How does a small helical protein grip a site that mixes greasy side chains with polar and charged ones, spread over both strands and loops? Covering the nonpolar groups can pay, but any polar group that loses its water needs a new partner. That is the problem posed by this site on the XVIPCD domain-containing protein of Xanthomonas albilineans.

Target sequence: HPDHALNQSIRAQVERLHTRNGICPTNKTLDHLTASVALNARESGLARVDQLHFNADKSAILAERKSDGFDFLPRFSSTNIQQAMQTPPEQAYQQMAAETQRQADAQQMIQQQMAQSRQGPSQGR

Starting minibinder, 70 residues: SRREEIRNEMQEVRIMRRAAVDYFKDTVRFLRKNGLFRDQLPDVKAAAKKHLDALDARLAELARELAAAN

Modelled complex:
Amino acid sequence: HPDHALNQSIRAQVERLHTRNGICPTNKTLDHLTASVALNARESGLARVDQLHFNADKSAILAERKSDGFDFLPRFSSTNIQQAMQTPPEQAYQQMAAETQRQADAQQMIQQQMAQSRQGPSQGR
Amino acid sequence: SRREEIRNEMQEVRIMRRAAVDYFKDTVRFLRKNGLFRDQLPDVKAAAKKHLDALDARLAELARELAAAN
């Protein structure tokens, strides 16, 4: 499943973020934060997460997808830590899978419209 | 018409350019607020400059096409 690789990457990054800030996270913390960070990243349109940051008072985790050759601006998502710890990971993953499906359906609809537009004028002649 | 298509694309590029400028300003503000400014700004500025320069080049190209389209 495409979300699996993203989720594994985010979990490793959440752990590294905590340890480099002198915090030893529990598995419960990792499970909750990973799921909510993944959900919020997907909802913000991040196909990948290149780096995580704490905000200044460590109340939120900021996910960054760095700029690249297709999107010249960095994109961020924000995850409130207290809210993430109150959100069951299974619920967040279910919401993430639904969002992934919505994005895929919307993309397919756009591609069908583009293909129909190109074929429409050509097909008429 | 070809002229109308060129004008529409120019307007789309102008909208994208304004959005890119606004997003750059918001990104800089975000970086300062969250303590990421010193390490992140050079790369963000370079990415924004490259993107805006490409949009300005596209606008110049479209302006030449419009003048030629009669």

Every structure and every change in binding described here is predicted by computer, and none is measured in the lab.

On the starting binder's first helix, Y23 rests against target L73 and hydrogen bonds to the backbone of target P74, F30 meets target L62 and F76, and N34 also meets L62. On its second helix, L36, V44 and H51 lie against target H53, P74 and F72, respectively. Each step makes one swap in the reference, the best binder so far, which at first is the starting design.

## Step 1: leucine at 51

Would changing H to L at position 51 improve predicted binding to the target? No, it is a setback. Binder H51, on the second helix, lies against target loop residue F72, and with leucine the complex cannot be modelled reliably. A flat ring may suit that phenylalanine better than a branched aliphatic group does. The reference stays.

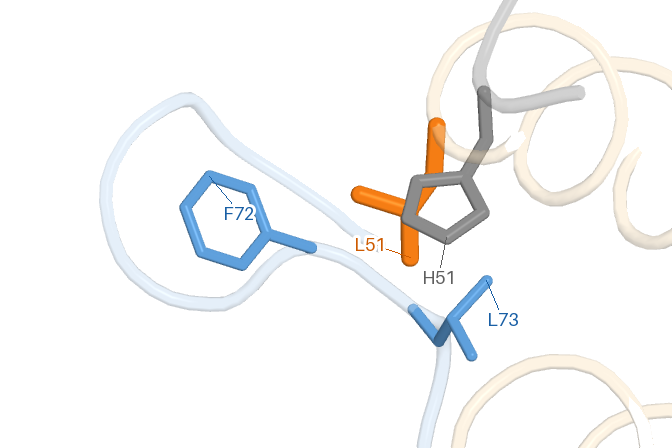
H to L at position 51 beside target F72 and L73, with the old side chain gray, the new one orange and target residues blue. Dashes in these pictures mark polar contacts in a single prediction; the discussion ignores those that don't recur across predictions.

## Step 2: glutamine at 30

Is predicted binding better after F to Q at position 30, or not? It is far worse. Binder F30 reaches from the first helix to target strand residues L62 and F76, whereas the glutamine variant has no dependable placement. A polar amide is probably a poor cover for two greasy side chains. F30 stays.

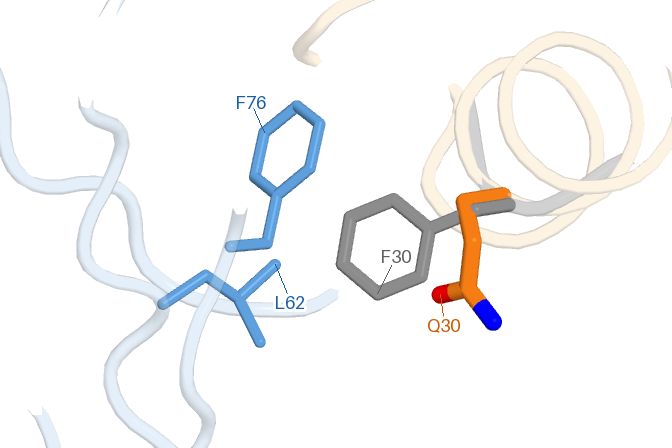
F to Q at position 30, laid onto the reference's pose, with target L62 and F76.

## Step 3: methionine at 51

Does H to M at position 51 weaken or strengthen the modelled association? It weakens it greatly. The histidine's contact with target F72 gives way to an uncertain arrangement. Methionine is flexible and often sits well beside aromatic rings, so this suggests that greasiness alone is not enough here. H51 stays.

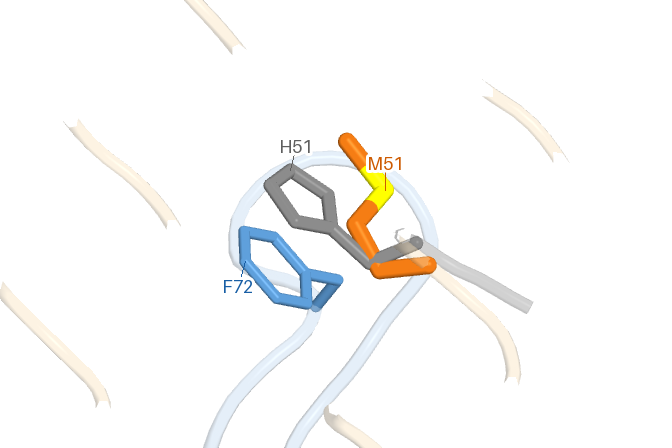
H to M at position 51, with target F72.

## Step 4: methionine at 30

Is computed binding worse or better with F to M at position 30? Much worse. Methionine keeps the position nonpolar, yet the binder no longer settles convincingly on the target. The broad, rigid face of phenylalanine may be what lets it span target L62 and F76. The swap is dropped.

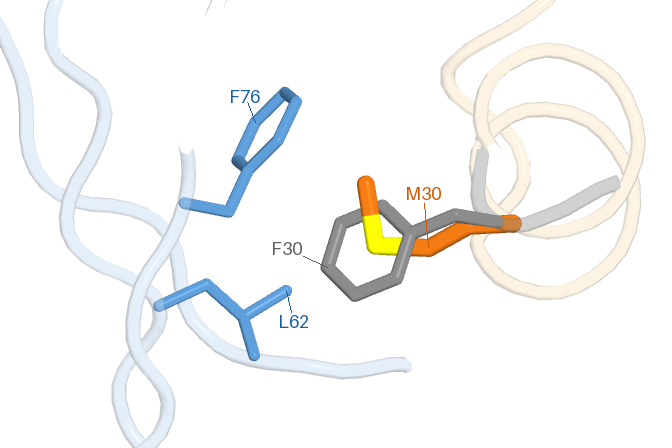
F to M at position 30, overlaid on the reference's pose, with target L62 and F76.

## Step 5: glutamate at 48

Would the variant with A to E at position 48 be expected to improve on the reference? No, it is a large setback. Binder A48, on the second helix, only grazes target F72 and L73. Where glutamate would sit is unclear, but it plausibly brings bulk and an unpartnered charge too near these nonpolar residues. A48 stays.

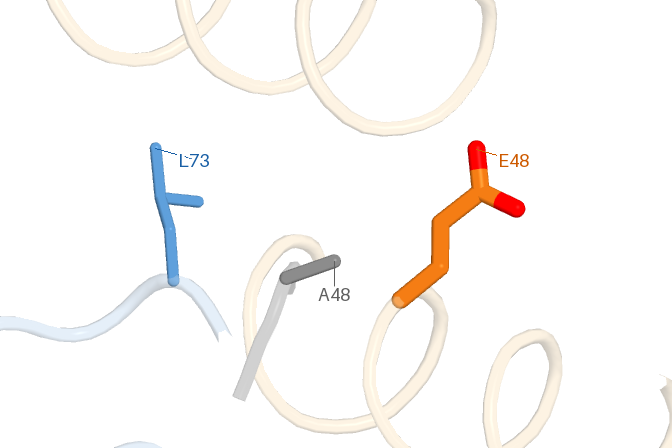
A to E at position 48, with target L73.

## Step 6: leucine at 30

Is modelled binding better after F to L at position 30? No, it is far worse. Leucine is a common stand-in for phenylalanine, but no trustworthy interface emerges with it. As with methionine, a smaller nonpolar group seems unable to replace the ring against target L62 and F76. The reference is unchanged.

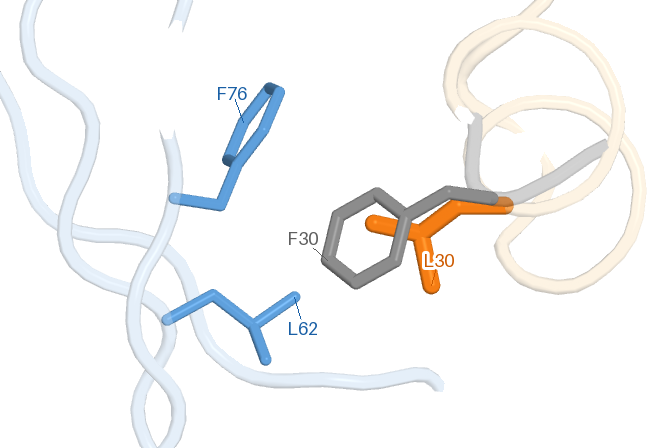
F to L at position 30, laid onto the reference's pose, with target L62 and F76.

## Step 7: serine at 34

Does N to S at position 34 weaken or strengthen the predicted association? It weakens it sharply. Binder N34, on the first helix, leans on target L62, while the serine variant's position is unresolved. Both side chains are polar, so the loss may come from serine's shorter reach or its lack of an amide. N34 stays.

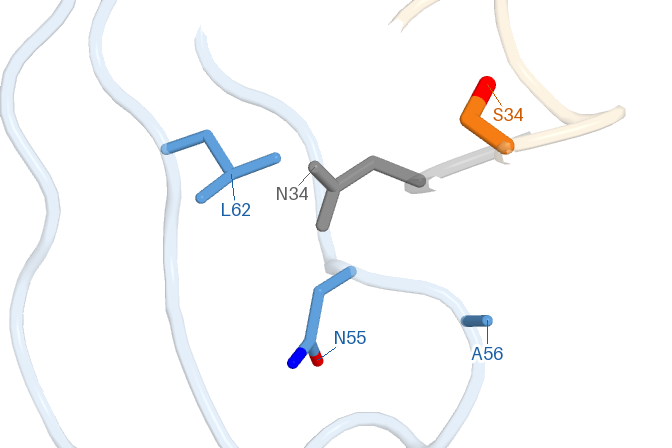
N to S at position 34, overlaid on the reference's pose, with target N55, A56 and L62.

## Step 8: valine at 20

Is predicted binding worse or better with A to V at position 20? Far worse. Binder A20, on the first helix, has no lasting contact with the target, and the variant cannot be placed with confidence, so contacts do not explain this. Valine's branching might crowd the approach or unsettle the helix. A20 stays.

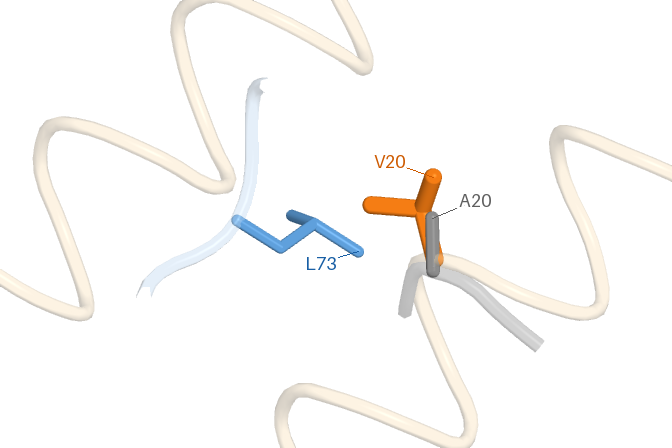
A to V at position 20, with target L73.

## Step 9: valine at 30

Would changing F to V at position 30 improve computed binding? No, it is a major setback. The ring that touches target L62 and F76 is gone, and no clear binding arrangement remains. Valine is probably too short to bridge the pair, and it is also less at home in a helix. The swap is discarded.

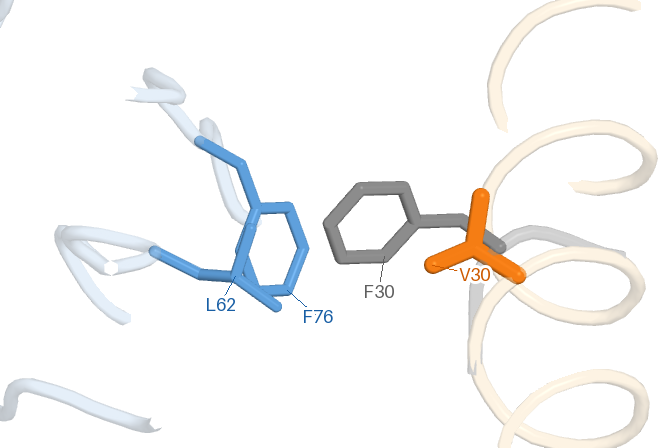
F to V at position 30, laid onto the reference's pose, with target L62 and F76.

## Step 10: threonine at 51

Is binding expected to be better after H to T at position 51, or not? It is expected to be much worse. The variant's fit is too uncertain to read contacts from. Threonine can hydrogen bond, as histidine can, but likely lacks the reach and flat surface to meet target F72. H51 remains.

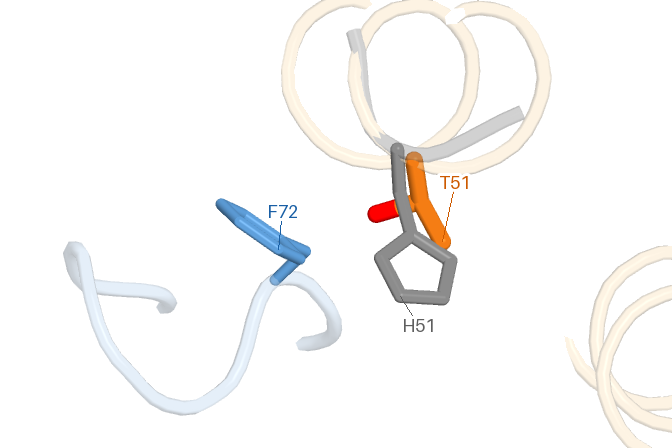
H to T at position 51, overlaid on the reference's pose, with target F72.

## Step 11: asparagine at 51

Does H to N at position 51 weaken or strengthen the computed association? It weakens it greatly. Asparagine mimics part of histidine's polar edge, yet yields no reliable complex. With both polar and greasy replacements losing, the simplest inference is that target F72 favors the ring itself. The starting design is still the reference.

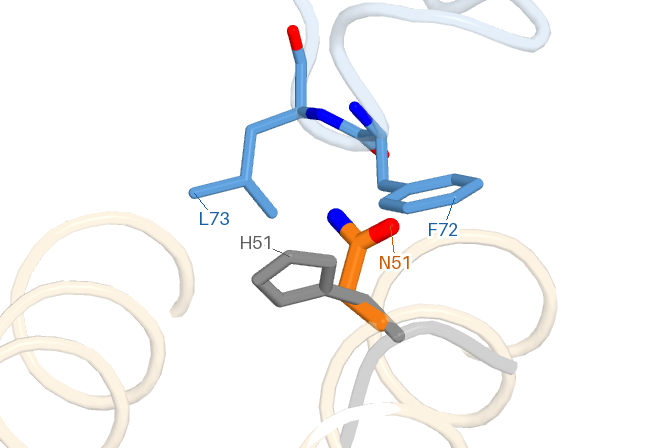
H to N at position 51, laid onto the reference's pose, with target F72 and L73.

## Step 12: asparagine at 11

Is modelled binding worse or better with Q to N at position 11? Better. The swap shortens an amide side chain on the first helix by one carbon. Neither version keeps in touch with the target, so the contacts offer no explanation for the gain. This variant becomes the reference.

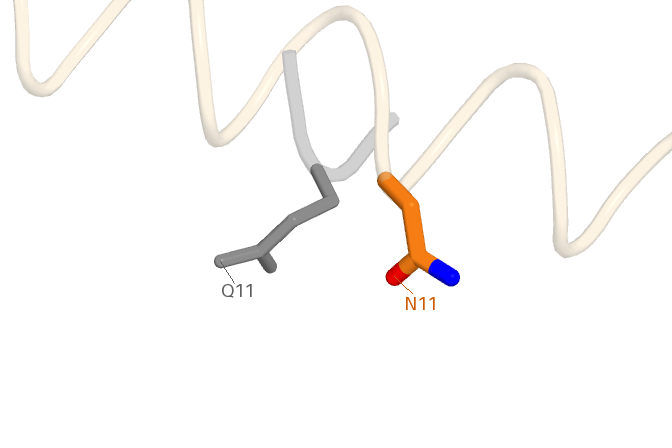
Q to N at position 11, with no target residue near enough to be drawn.

## Step 13: tryptophan at 24

Would the variant with F to W at position 24 improve on the reference's predicted binding? No, it is a large setback. Binder F24, on the first helix, sits against target L73, and with tryptophan the binder's placement becomes doubtful. Both are aromatic, so the larger indole may simply not fit. F24 stays.

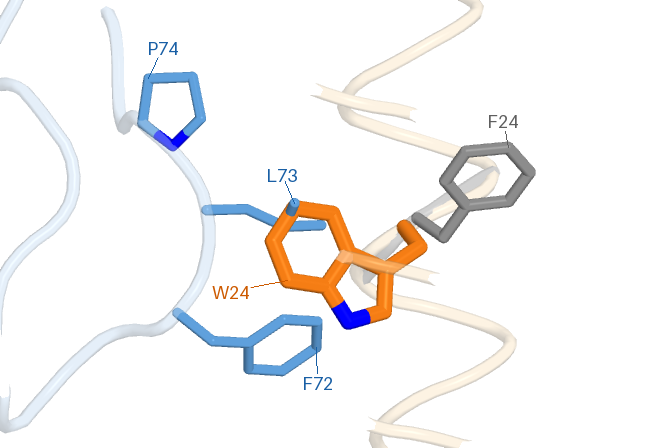
F to W at position 24, overlaid on the reference's pose, with target F72, L73 and P74.

## Step 14: tyrosine at 41

Is computed binding better after L to Y at position 41, or not? Yes, far better. Neither side chain at this second-helix position holds a steady contact with the target, but the interface changes elsewhere. Binder L36 now reaches target F76 and binder Q40 hydrogen bonds to target E64, while binder Y23 loses its bond to the backbone of target P74. Tyrosine may act indirectly, adjusting how the helices sit on the site. The new reference carries N11 and Y41.

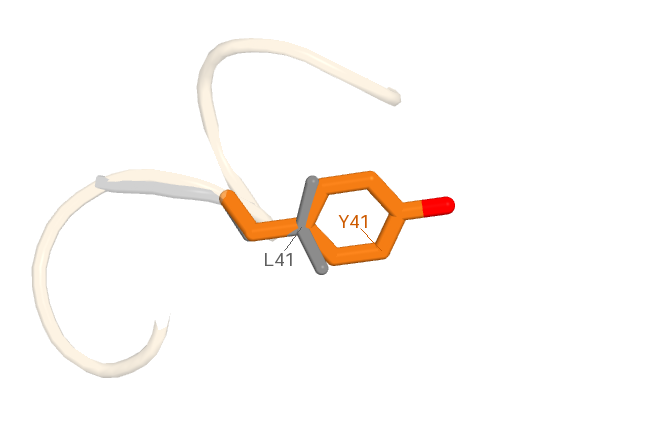
L to Y at position 41, with no target residue close enough to appear.

## Step 15: tyrosine at 34

Does N to Y at position 34 weaken or strengthen the modelled association? It weakens it severely. Tyrosine keeps the contact with target L62 and both touches and hydrogen bonds to target S78, but the bond from binder Q40 to target E64 disappears. The bulky ring may make its local gains at the expense of the overall fit. N34 stays.

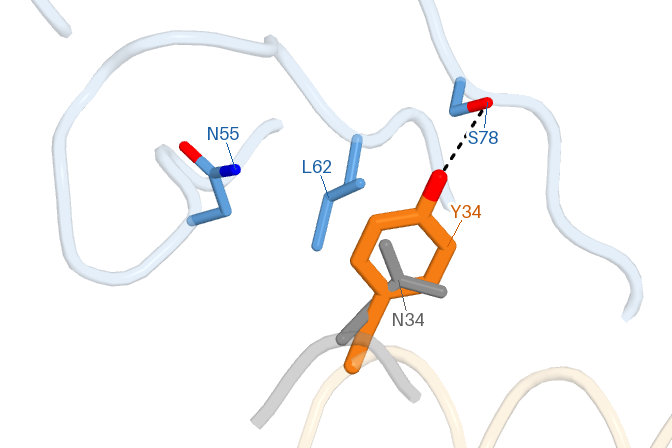
N to Y at position 34, with target N55, L62 and S78.

## Step 16: phenylalanine at 31

Is predicted binding worse or better with L to F at position 31? Much worse. Both residues meet target F76 from the first helix. With phenylalanine, binder Y23 regains its bond to the backbone of target P74 and binder Q40 loses its bond to target E64, reversing two changes from step 14. The larger side chain perhaps nudges the binder into a less favorable position. L31 stays.

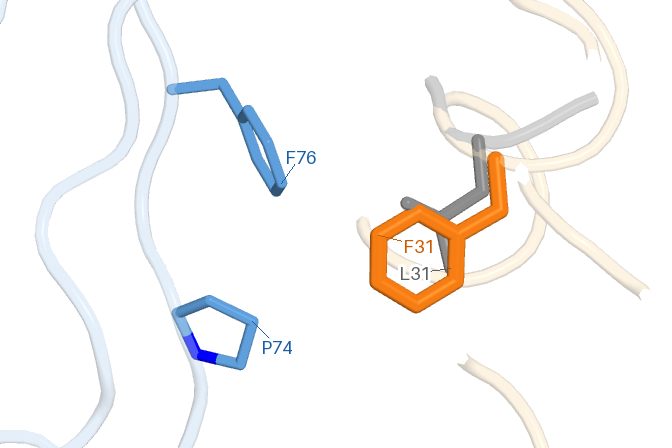
L to F at position 31, with target P74 and F76.

## Step 17: leucine at 47

Would changing A to L at position 47 improve modelled binding? Yes, it is an improvement. Binder A47, on the second helix, brushes target F72 and L73, and leucine extends that light touch to target S67 and P74, plausibly covering more of the loop. The bond from binder Q40 to target E64 is lost here too, so its loss alone is unlikely to explain steps 15 and 16. L47 joins the reference.

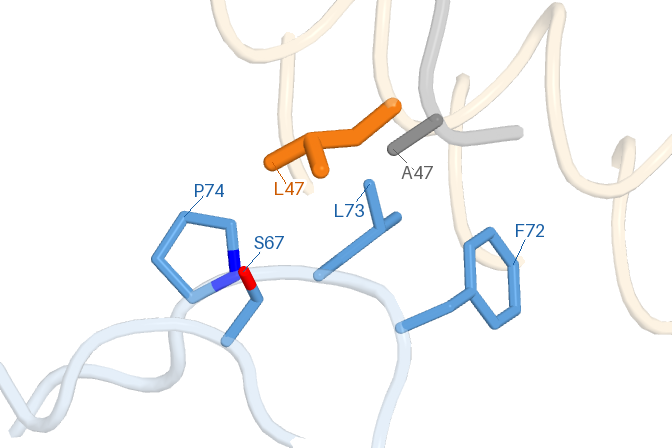
A to L at position 47, with target S67, F72, L73 and P74.

## What the target wants

The best design overall combines Q to N at position 11, L to Y at position 41 and A to L at position 47. It is predicted to bind far better than the start, with a confidently modelled interface.

Final sequence: SRREEIRNEMNEVRIMRRAAVDYFKDTVRFLRKNGLFRDQYPDVKALAKKHLDALDARLAELARELAAAN

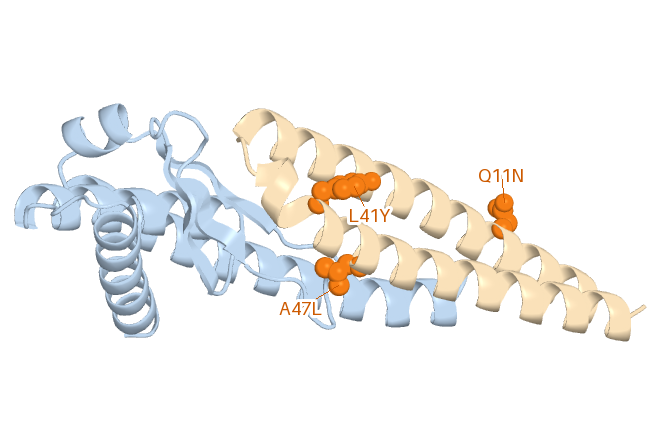
The whole final complex, with the target pale blue, the binder pale orange and the side chains that differ from the start as orange spheres.

The predictions favor a binder that covers two largely nonpolar patches. On the strands, target L62 and F76 take the ring of binder F30, supported by binder L31 against F76 and binder L36 against both and target H53. Binder N34 touches target L62 and shares a backbone-to-backbone hydrogen bond with target A56. Along the loop, binder A20 and H51 meet target F72, and binder V44 meets target P74. Binder Y23 lies along target D71, F72 and L73 and hydrogen bonds to D71.

The favored binder side chains are therefore rings at 30 and 51, phenylalanine at 24, leucine at 31 and 47, asparagine at 34, and small alanines at 20 and 48. Positions 23, 36 and 44 contribute contacts, but alternatives there are untested. Asparagine at 11 and tyrosine at 41 are also favored, though neither steadily touches the target. The predictions argue against trading either ring at 30 or 51 for an aliphatic or small polar group, enlarging 20, 24 or 31, putting serine or tyrosine at 34, and bringing glutamate to 48, beside the target's greasy loop.